Residue swaps in a minibinder against an SRPBCC family protein

The target is an SRPBCC family protein, with the sequence: MSREIPATRDAAWRVLTDTNQWPDWGPSVRAVESSERIVERGTTGRVTTPIGTVPFEITSCRDYRWTWRVAKIPATGHRVENVRADHCRVVFEIPLLAAGYAPVCQRALGRIEALLRD

The starting minibinder has the sequence: MTIEEFIELLKADGQDALDAFVKEVNEAAKSGMFTKEEAKEIIDDAKSDPDNFKEAVAAIFVAQQ

In silico complex, binder last:
């Protein structure tokens, strides 16, 4: 699932990797505690939601793509592609057979676009 | 279903919320996200302790984004 955004790849990458920004685009995220503010492979932490707090681990982070594990659950991957000058595509990589993630991913992509248009 | 909608279901009827959660975990196992053994462990843990239940629900919603 993806959205083309009139922003640079680097700007979108900063929004996706900066854990201080996660509450601004993640619909269920109220707060984040993270071992690194900007995620890398091996970053661990906890996400606080309205119902509870969950651990996470970043399993890869390179080449404008990061993936993670949230507790024991396969989690949506994130990447950014160049499209053309000052336009990128933000991609949410939904785990195979997890079509139920689509509405949340659409909402998050819309919030990311709003953050980047400012 | 949003996390806020799930919380309202939980407030209205905790058993209905647990039943909905169990259904979601079993569907995830059928799709290959979990083994049958993992799904059973998640469900048993959630039934044994309300804090385990809340954490598992939070994990499902966070993993989607």

All structures and changes in binding described here are computed predictions, not measurements.

Round 1. The binder swap K40Q ranks about level with the starting design, which remains the parent, meaning the best design so far. Position 40 lies in helix 3, and neither lysine nor glutamine keeps up a contact with the target there. The positive charge therefore appears to matter little to predicted binding.

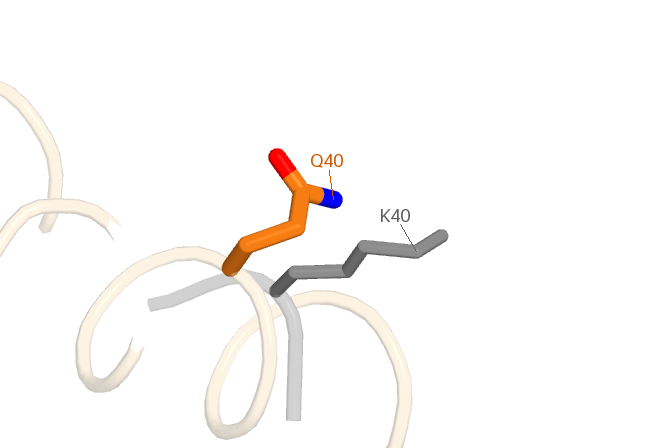
The K40Q swap, with no target residue near enough to be drawn; close-ups show the old side chain in gray, the new one in orange and target residues in blue. In every panel, a dashed line is a polar contact in that particular model; the text counts only contacts that most of the models share.

Round 2. I60Y leaves the ranking essentially unchanged and is not kept. In the parent, I60 of helix 4 rests against target I73, pairing two aliphatic side chains. Tyrosine only grazes I73, and its larger, hydroxyl-bearing ring finds no further partner.

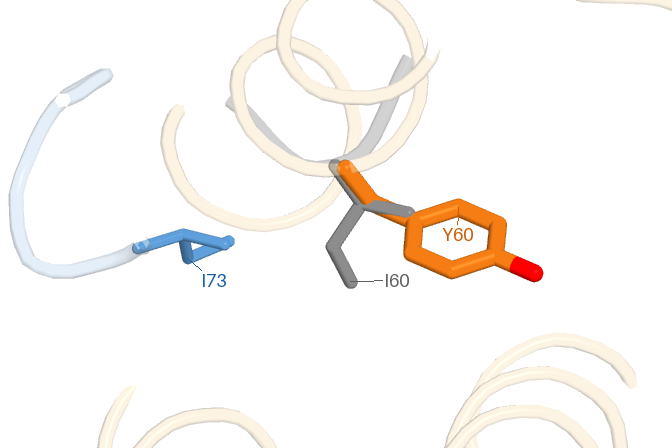
The I60Y swap beside target I73.

Round 3. Q65A ranks far worse than the parent and is dropped. Q65, the binder's last residue, lies against the target loop of G26, P27 and S28. It hydrogen-bonds to the backbone of S28, while its own backbone bonds to target H78. The variant cannot be placed reliably on the target, but alanine has neither the reach nor the amide of glutamine, which probably accounts for the loss.

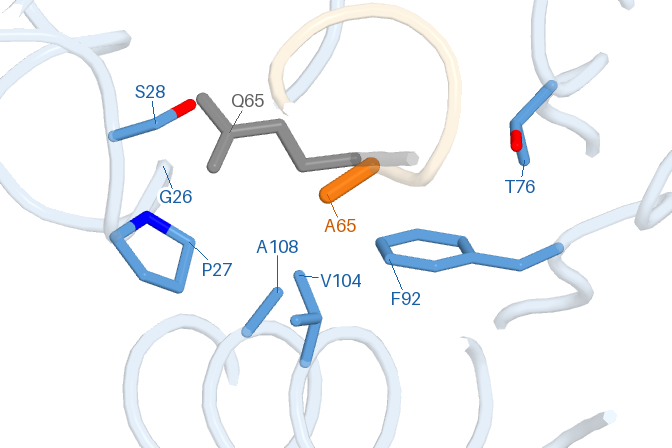
The Q65A swap with target G26, P27, S28, T76, F92, V104 and A108.

Round 4. V62A is inferior by the score, so valine stays. From helix 4, V62 fits into a hydrophobic patch formed by the target strand residues V47, V54, W68 and V70. Alanine only skims these residues and target T49, and binder Q65 trades its contact with target P27 for one with V29. Removing two methyl groups likely leaves the patch underfilled.

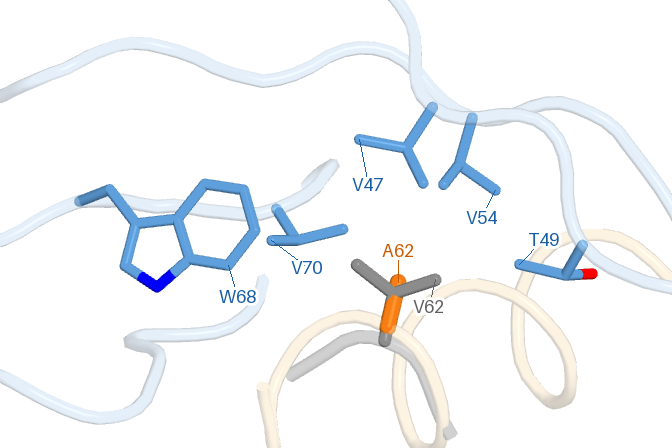
The V62A swap among target V47, T49, V54, W68 and V70.

Round 5. With I7V+M33F+A58F the design ranks much lower, and the parent stands. Before the swaps, I7 in helix 1 contacts target P50 and I51, the loop residue M33 contacts target P74 and A98, and A58 in helix 4 sits against target T49 and G52. The variant has no dependable modelled position. A phenyl ring may be too bulky for the space at 58, but its effect cannot be separated from shortening residue 7 or stiffening residue 33.

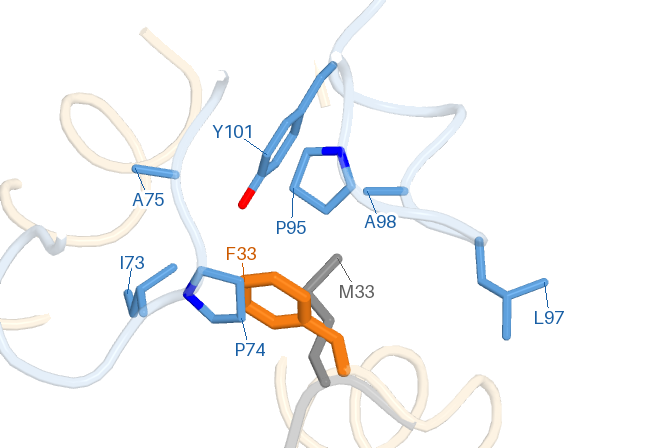
The M33F swap, with the variant superimposed on the parent's pose, near target I73, P74, A75, P95, L97, A98 and Y101.

Round 6. A59W+Q64T+Q65G ranks far below the parent and is discarded. In the parent's helix 4, A59 touches target V54, while Q64 lies against target Y101 and V104 and bonds through its backbone to target T76. The variant's placement is too uncertain to give contacts. Losing the Q65 side chain could be enough, given round 3, although the bulky tryptophan and the shorter, branched threonine may also contribute.

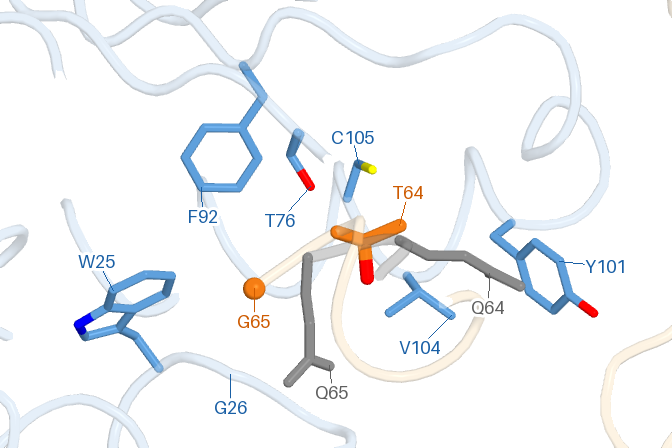
The Q64T and Q65G swaps with target W25, G26, T76, F92, Y101, V104 and C105.

Round 7. A58T ranks worse, and alanine is retained. The parent's methyl group sits against target T49 and G52, whereas the threonine variant yields no trustworthy arrangement of the complex. Threonine branches right beside the backbone and suits a helix less well than alanine, so it may disturb the close approach of helix 4 to the target.

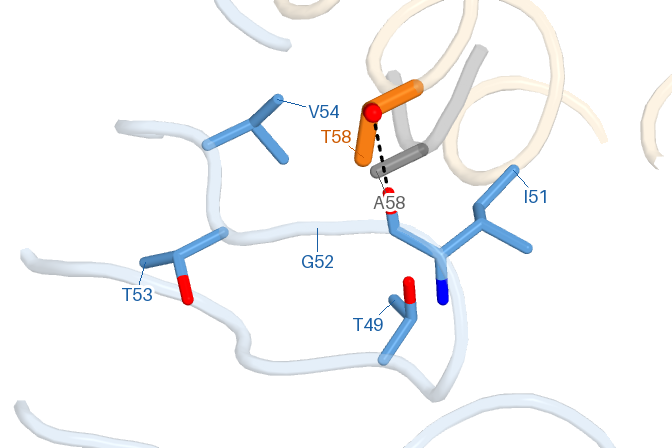
The A58T swap next to target T49, I51, G52, T53 and V54.

Round 8. The combination I3N+A56M+Q65N is far inferior by the score and is set aside. In the parent, I3 of helix 1 covers target S28, T49, P50 and I51, while A56 of helix 4 has no lasting target contact. How the variant would sit is unresolved. Asparagine makes position 3 polar and, at 65, shortens the reach of the amide that bonds to target S28. Either change could be costly, and none of the three is isolated.

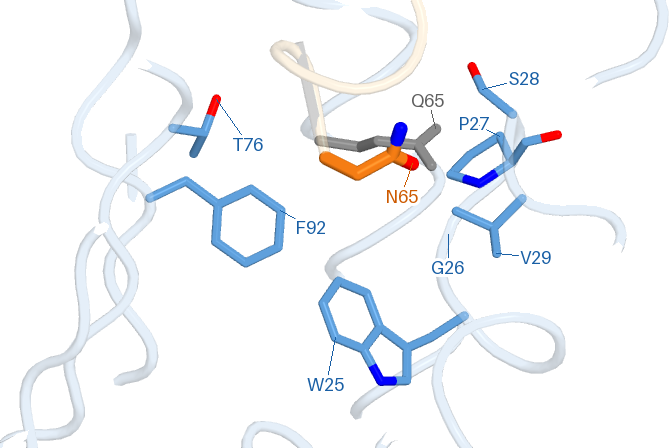
The Q65N swap with target W25, G26, P27, S28, V29, T76 and F92.

Round 9. I60F ranks higher and becomes the new parent. Where isoleucine rests on target I73 alone, phenylalanine lightly touches both I73 and Y101, and binder S31 gains a contact with target A98. A nonpolar ring may suit the space between these target side chains. Since tyrosine brings no benefit in round 2, aromatic character alone seems insufficient and the absence of the hydroxyl may matter, though such light contacts explain the gain only in part.

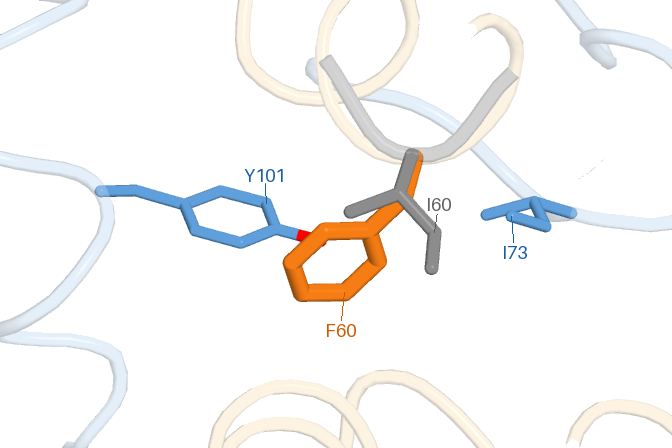
The I60F swap with target I73 and Y101.

Round 10. S31K makes no real difference to the ranking, and serine stays. S31 in helix 2 lies against target L97 and A98, whereas lysine only brushes target I94 and L97. A hydrogen bond appears between the backbones of binder G32 and target L96, and the one from the backbone of binder Q64 to target T76 disappears. The gains and losses plausibly cancel.

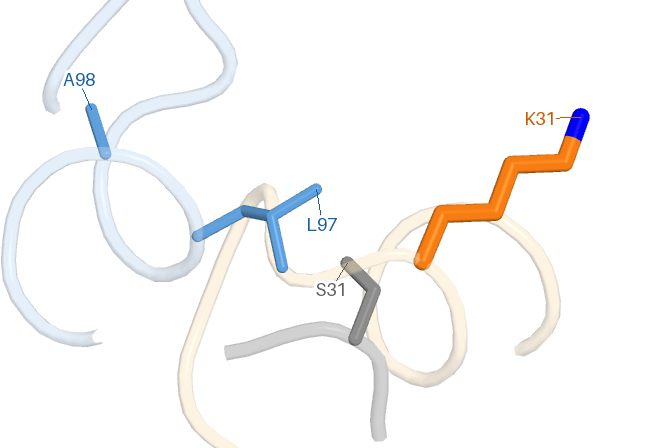
The S31K swap beside target L97 and A98.

Round 11. I3L is superior by the score and is carried forward with I60F. In the current parent, I3 contacts target S28, P50 and I51; leucine keeps S28 and I51 but gives up P50. The contacts alone do not explain the improvement. Leucine preserves the hydrophobic character and generally favors a helix more than isoleucine does, which may help near the start of helix 1.

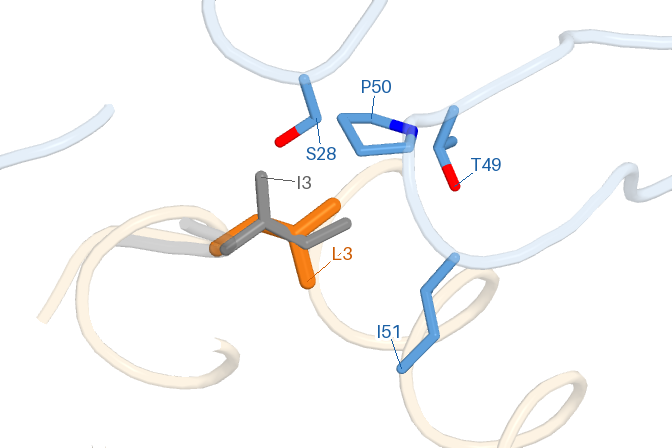
The I3L swap with target S28, T49, P50 and I51.

Round 12. E38Q+K40Q+D49G ranks lower than the parent and is not adopted. E38 in helix 3 leans on target P74, a contact that becomes marginal with glutamine, and binder S31 loses target L97. Binder positions 40 and 49 have no persistent target contact before or after. K40Q is neutral on the earlier parent, which casts suspicion on the other two swaps; glycine might loosen the loop at 49, but this is not tested separately.

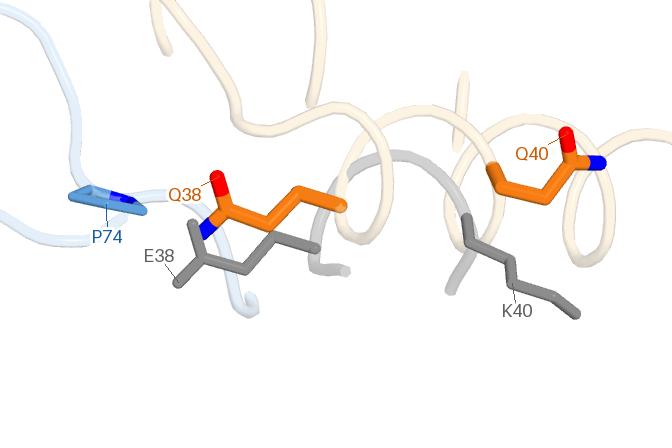
The E38Q and K40Q swaps, drawn with target P74.

Round 13. E4V+L10M+E38Q ranks better, and all three swaps enter the parent. In helix 1, valine gives up the faint contact of E4 with target R107, and methionine, like L10 before it, only grazes target I51. Q38 keeps the packing against target P74. Elsewhere, binder L3, A58 and A59 gain contacts with target T49, I51 and V54 respectively, while binder K54 loses I51. This suggests a slight resettling against that stretch of the target. No single swap can take the credit, particularly as E38Q also belongs to the lower-ranking set of round 12.

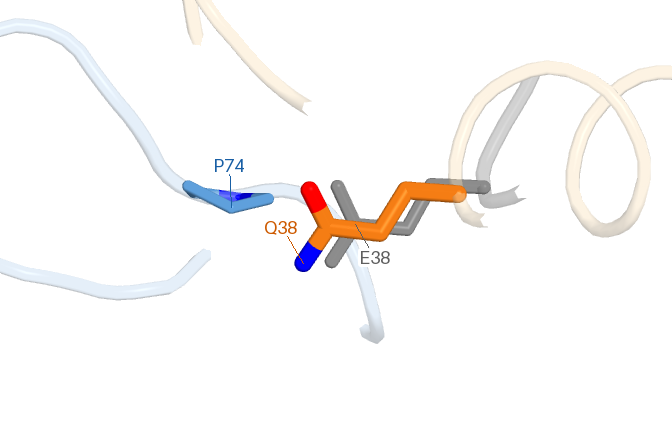
The E38Q swap beside target P74.

Round 14. M1F+S31T+D45T ranks much worse, leaving the parent as it is. D45 in helix 3 forms a salt bridge with target K72 that neutral threonine cannot replace. At the binder's N-terminus, light contacts with target G100, P103 and V104 shrink to V104 alone, while T31 keeps serine's contacts with target L97 and A98. Binder M33, F34 and A59 also lose target A75, P74 and V54 respectively. The broken salt bridge is a plausible cause, but the swaps are judged only together.

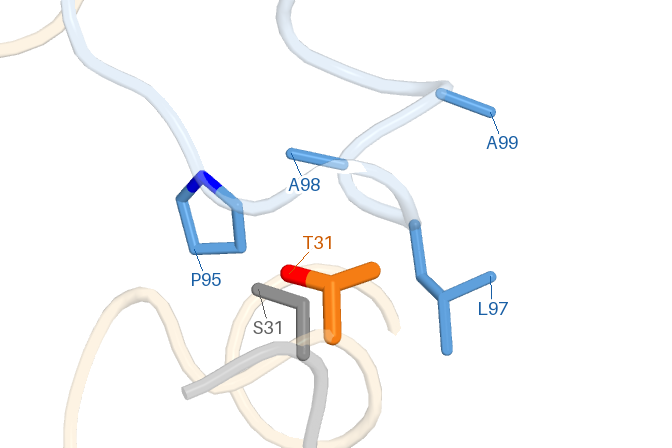
The S31T swap with target P95, L97, A98 and A99.

Round 15. M33K is far inferior by the score and is rejected. In this parent, M33 extends from the loop after helix 2 to target A75, P95 and Y101. Lysine keeps A75 and P95 and adds a hydrogen bond to the backbone of target P74, but loses Y101. Binder A28, S31 and Q38 also part from target Y101, A98 and P74 respectively. Placing a charge in this largely nonpolar site probably costs more than the new bond returns.

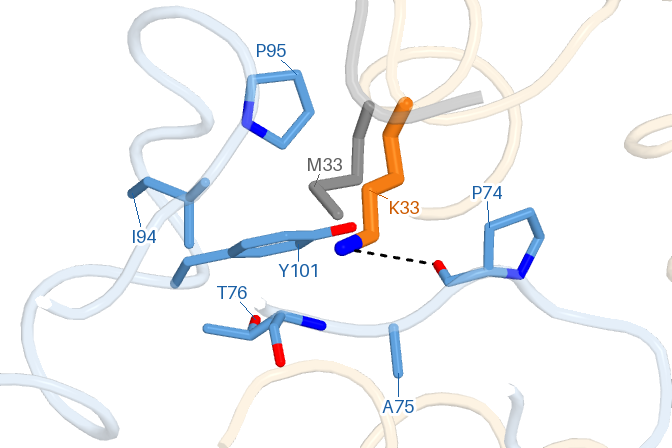
The M33K swap among target P74, A75, T76, I94, P95 and Y101.

Round 16. With I42D the design ranks far lower, so isoleucine remains. I42 in helix 3 makes hydrophobic contact with target I73, which aspartate exchanges for a salt bridge with target K72. Binder A28, M33 and F34 lose their respective contacts with target Y101, A75 and P74. In the parent, K72 already pairs with binder E41 and D45, so another carboxylate likely adds little while crowding negative charge together and removing cover from I73.

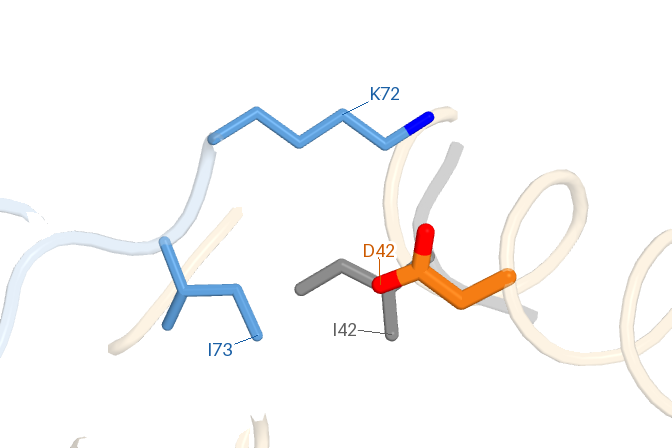
The I42D swap next to target K72 and I73.

Round 17. Q65L ranks far worse and is not retained. Leucine still lies against target G26 and P27, and its backbone bonds to target W68 and T76 as well as H78. It cannot, however, reproduce glutamine's hydrogen bonds to the side chain and backbone of target S28. Binder M33 and A63 also lose target A75, and binder F34 loses target P74. Together with Q65A, this suggests that the site needs a polar group reaching S28 and that bulk is no substitute.

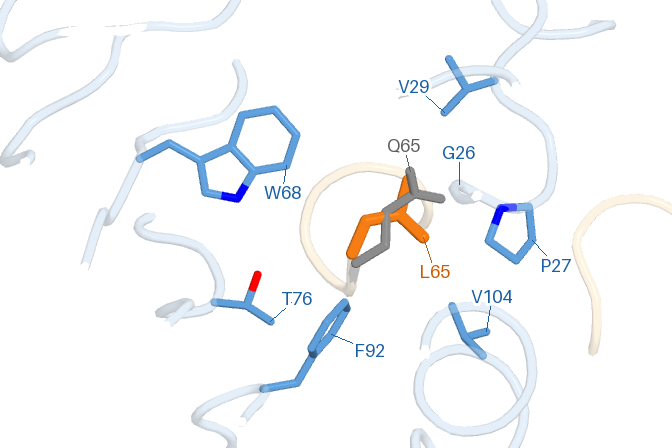
The Q65L swap with target G26, P27, V29, W68, T76, F92 and V104.

Round 18. A58N ranks much lower than the parent and is dropped. Alanine here contacts target T49 and I51. Asparagine keeps both, reaches target V54, and hydrogen-bonds to T49 and the backbone of target G52. Against these local gains, binder L3, M33 and F34 lose target I51, A75 and P74 respectively. The larger side chain may shift the binder out of its fit elsewhere, a reading consistent with the threonine and phenylalanine variants at this position.

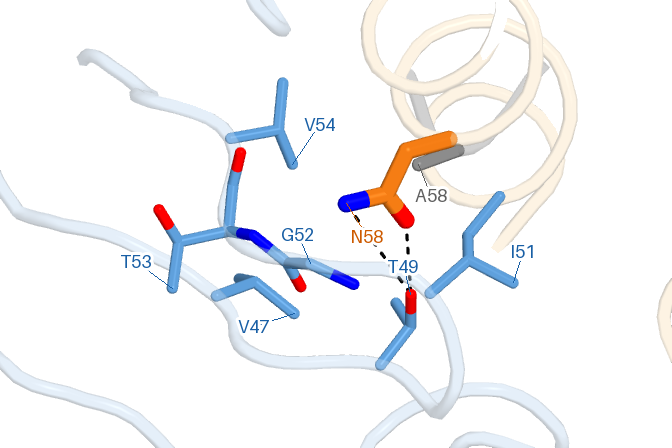
The A58N swap among target V47, T49, I51, G52, T53 and V54.

Round 19. F34I+E55L+F61V is greatly inferior by the score, and the parent is kept. The loop residue F34 covers target I73 and P74, whereas isoleucine holds no stable contact. In helix 4, L55 rests on target G52 in place of glutamate's slight touch on V54, and V61 retains only the first of phenylalanine's light contacts with target S28 and V104. Binder L3 moves from target T49 to P50, binder I7 loses P50, and binder A28 loses target Y101. Removal of the F34 ring is a likely contributor, though it is not isolated.

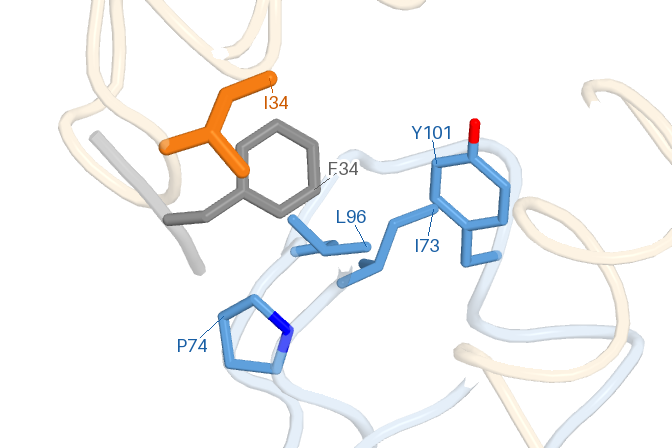
The F34I swap with target I73, P74, L96 and Y101.

The best design overall is the parent established in round 13, which carries I3L+E4V+L10M+E38Q+I60F. It ranks far better than the starting design, and its interface is predicted with confidence.

Its sequence is: MTLVEFIELMKADGQDALDAFVKEVNEAAKSGMFTKEQAKEIIDDAKSDPDNFKEAVAAFFVAQQ

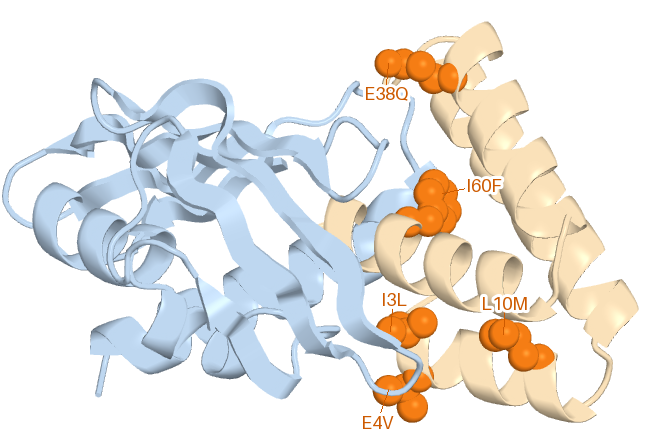
The whole final complex, with the target in pale blue, the binder in pale orange and the side chains that differ from the start as orange spheres.

Against this target, the predictions favor a closely fitted, mostly nonpolar helix 4 ending in a polar anchor. Binder position 58 does best as alanine against target T49 and I51, while position 62 needs more hydrophobic bulk than alanine, as valine provides, for target V47, V54, W68 and V70. Phenylalanine is preferred at 60, where in the final model it lies against target I73 and Y101. The backbones of binder A63 and Q64 bond to target T76, and glutamine at 65 supplies the amide that reaches target S28.

Around this helix, the predictions favor hydrophobic side chains over the target's loops. Leucine ranks above isoleucine at binder position 3 and, with binder I7, covers target T49 to I51. Binder M33 meets target A75, P95 and Y101, and binder F34 and I42 cover target I73. The acidic binder residues E41 and D45 pair with target K72. Support for I7, F34 and D45 comes only from modelled contacts and combined swaps, and for E41 from contacts alone.

The predictions disfavor enlarging binder position 58, shrinking 62, replacing the glutamine at 65, and putting a charged residue such as lysine at 33 or aspartate at 42. A new polar bond is not in itself a sign of better predicted binding: M33K, I42D, Q65L and A58N each add such bonding, yet each loses packing elsewhere and ranks far lower.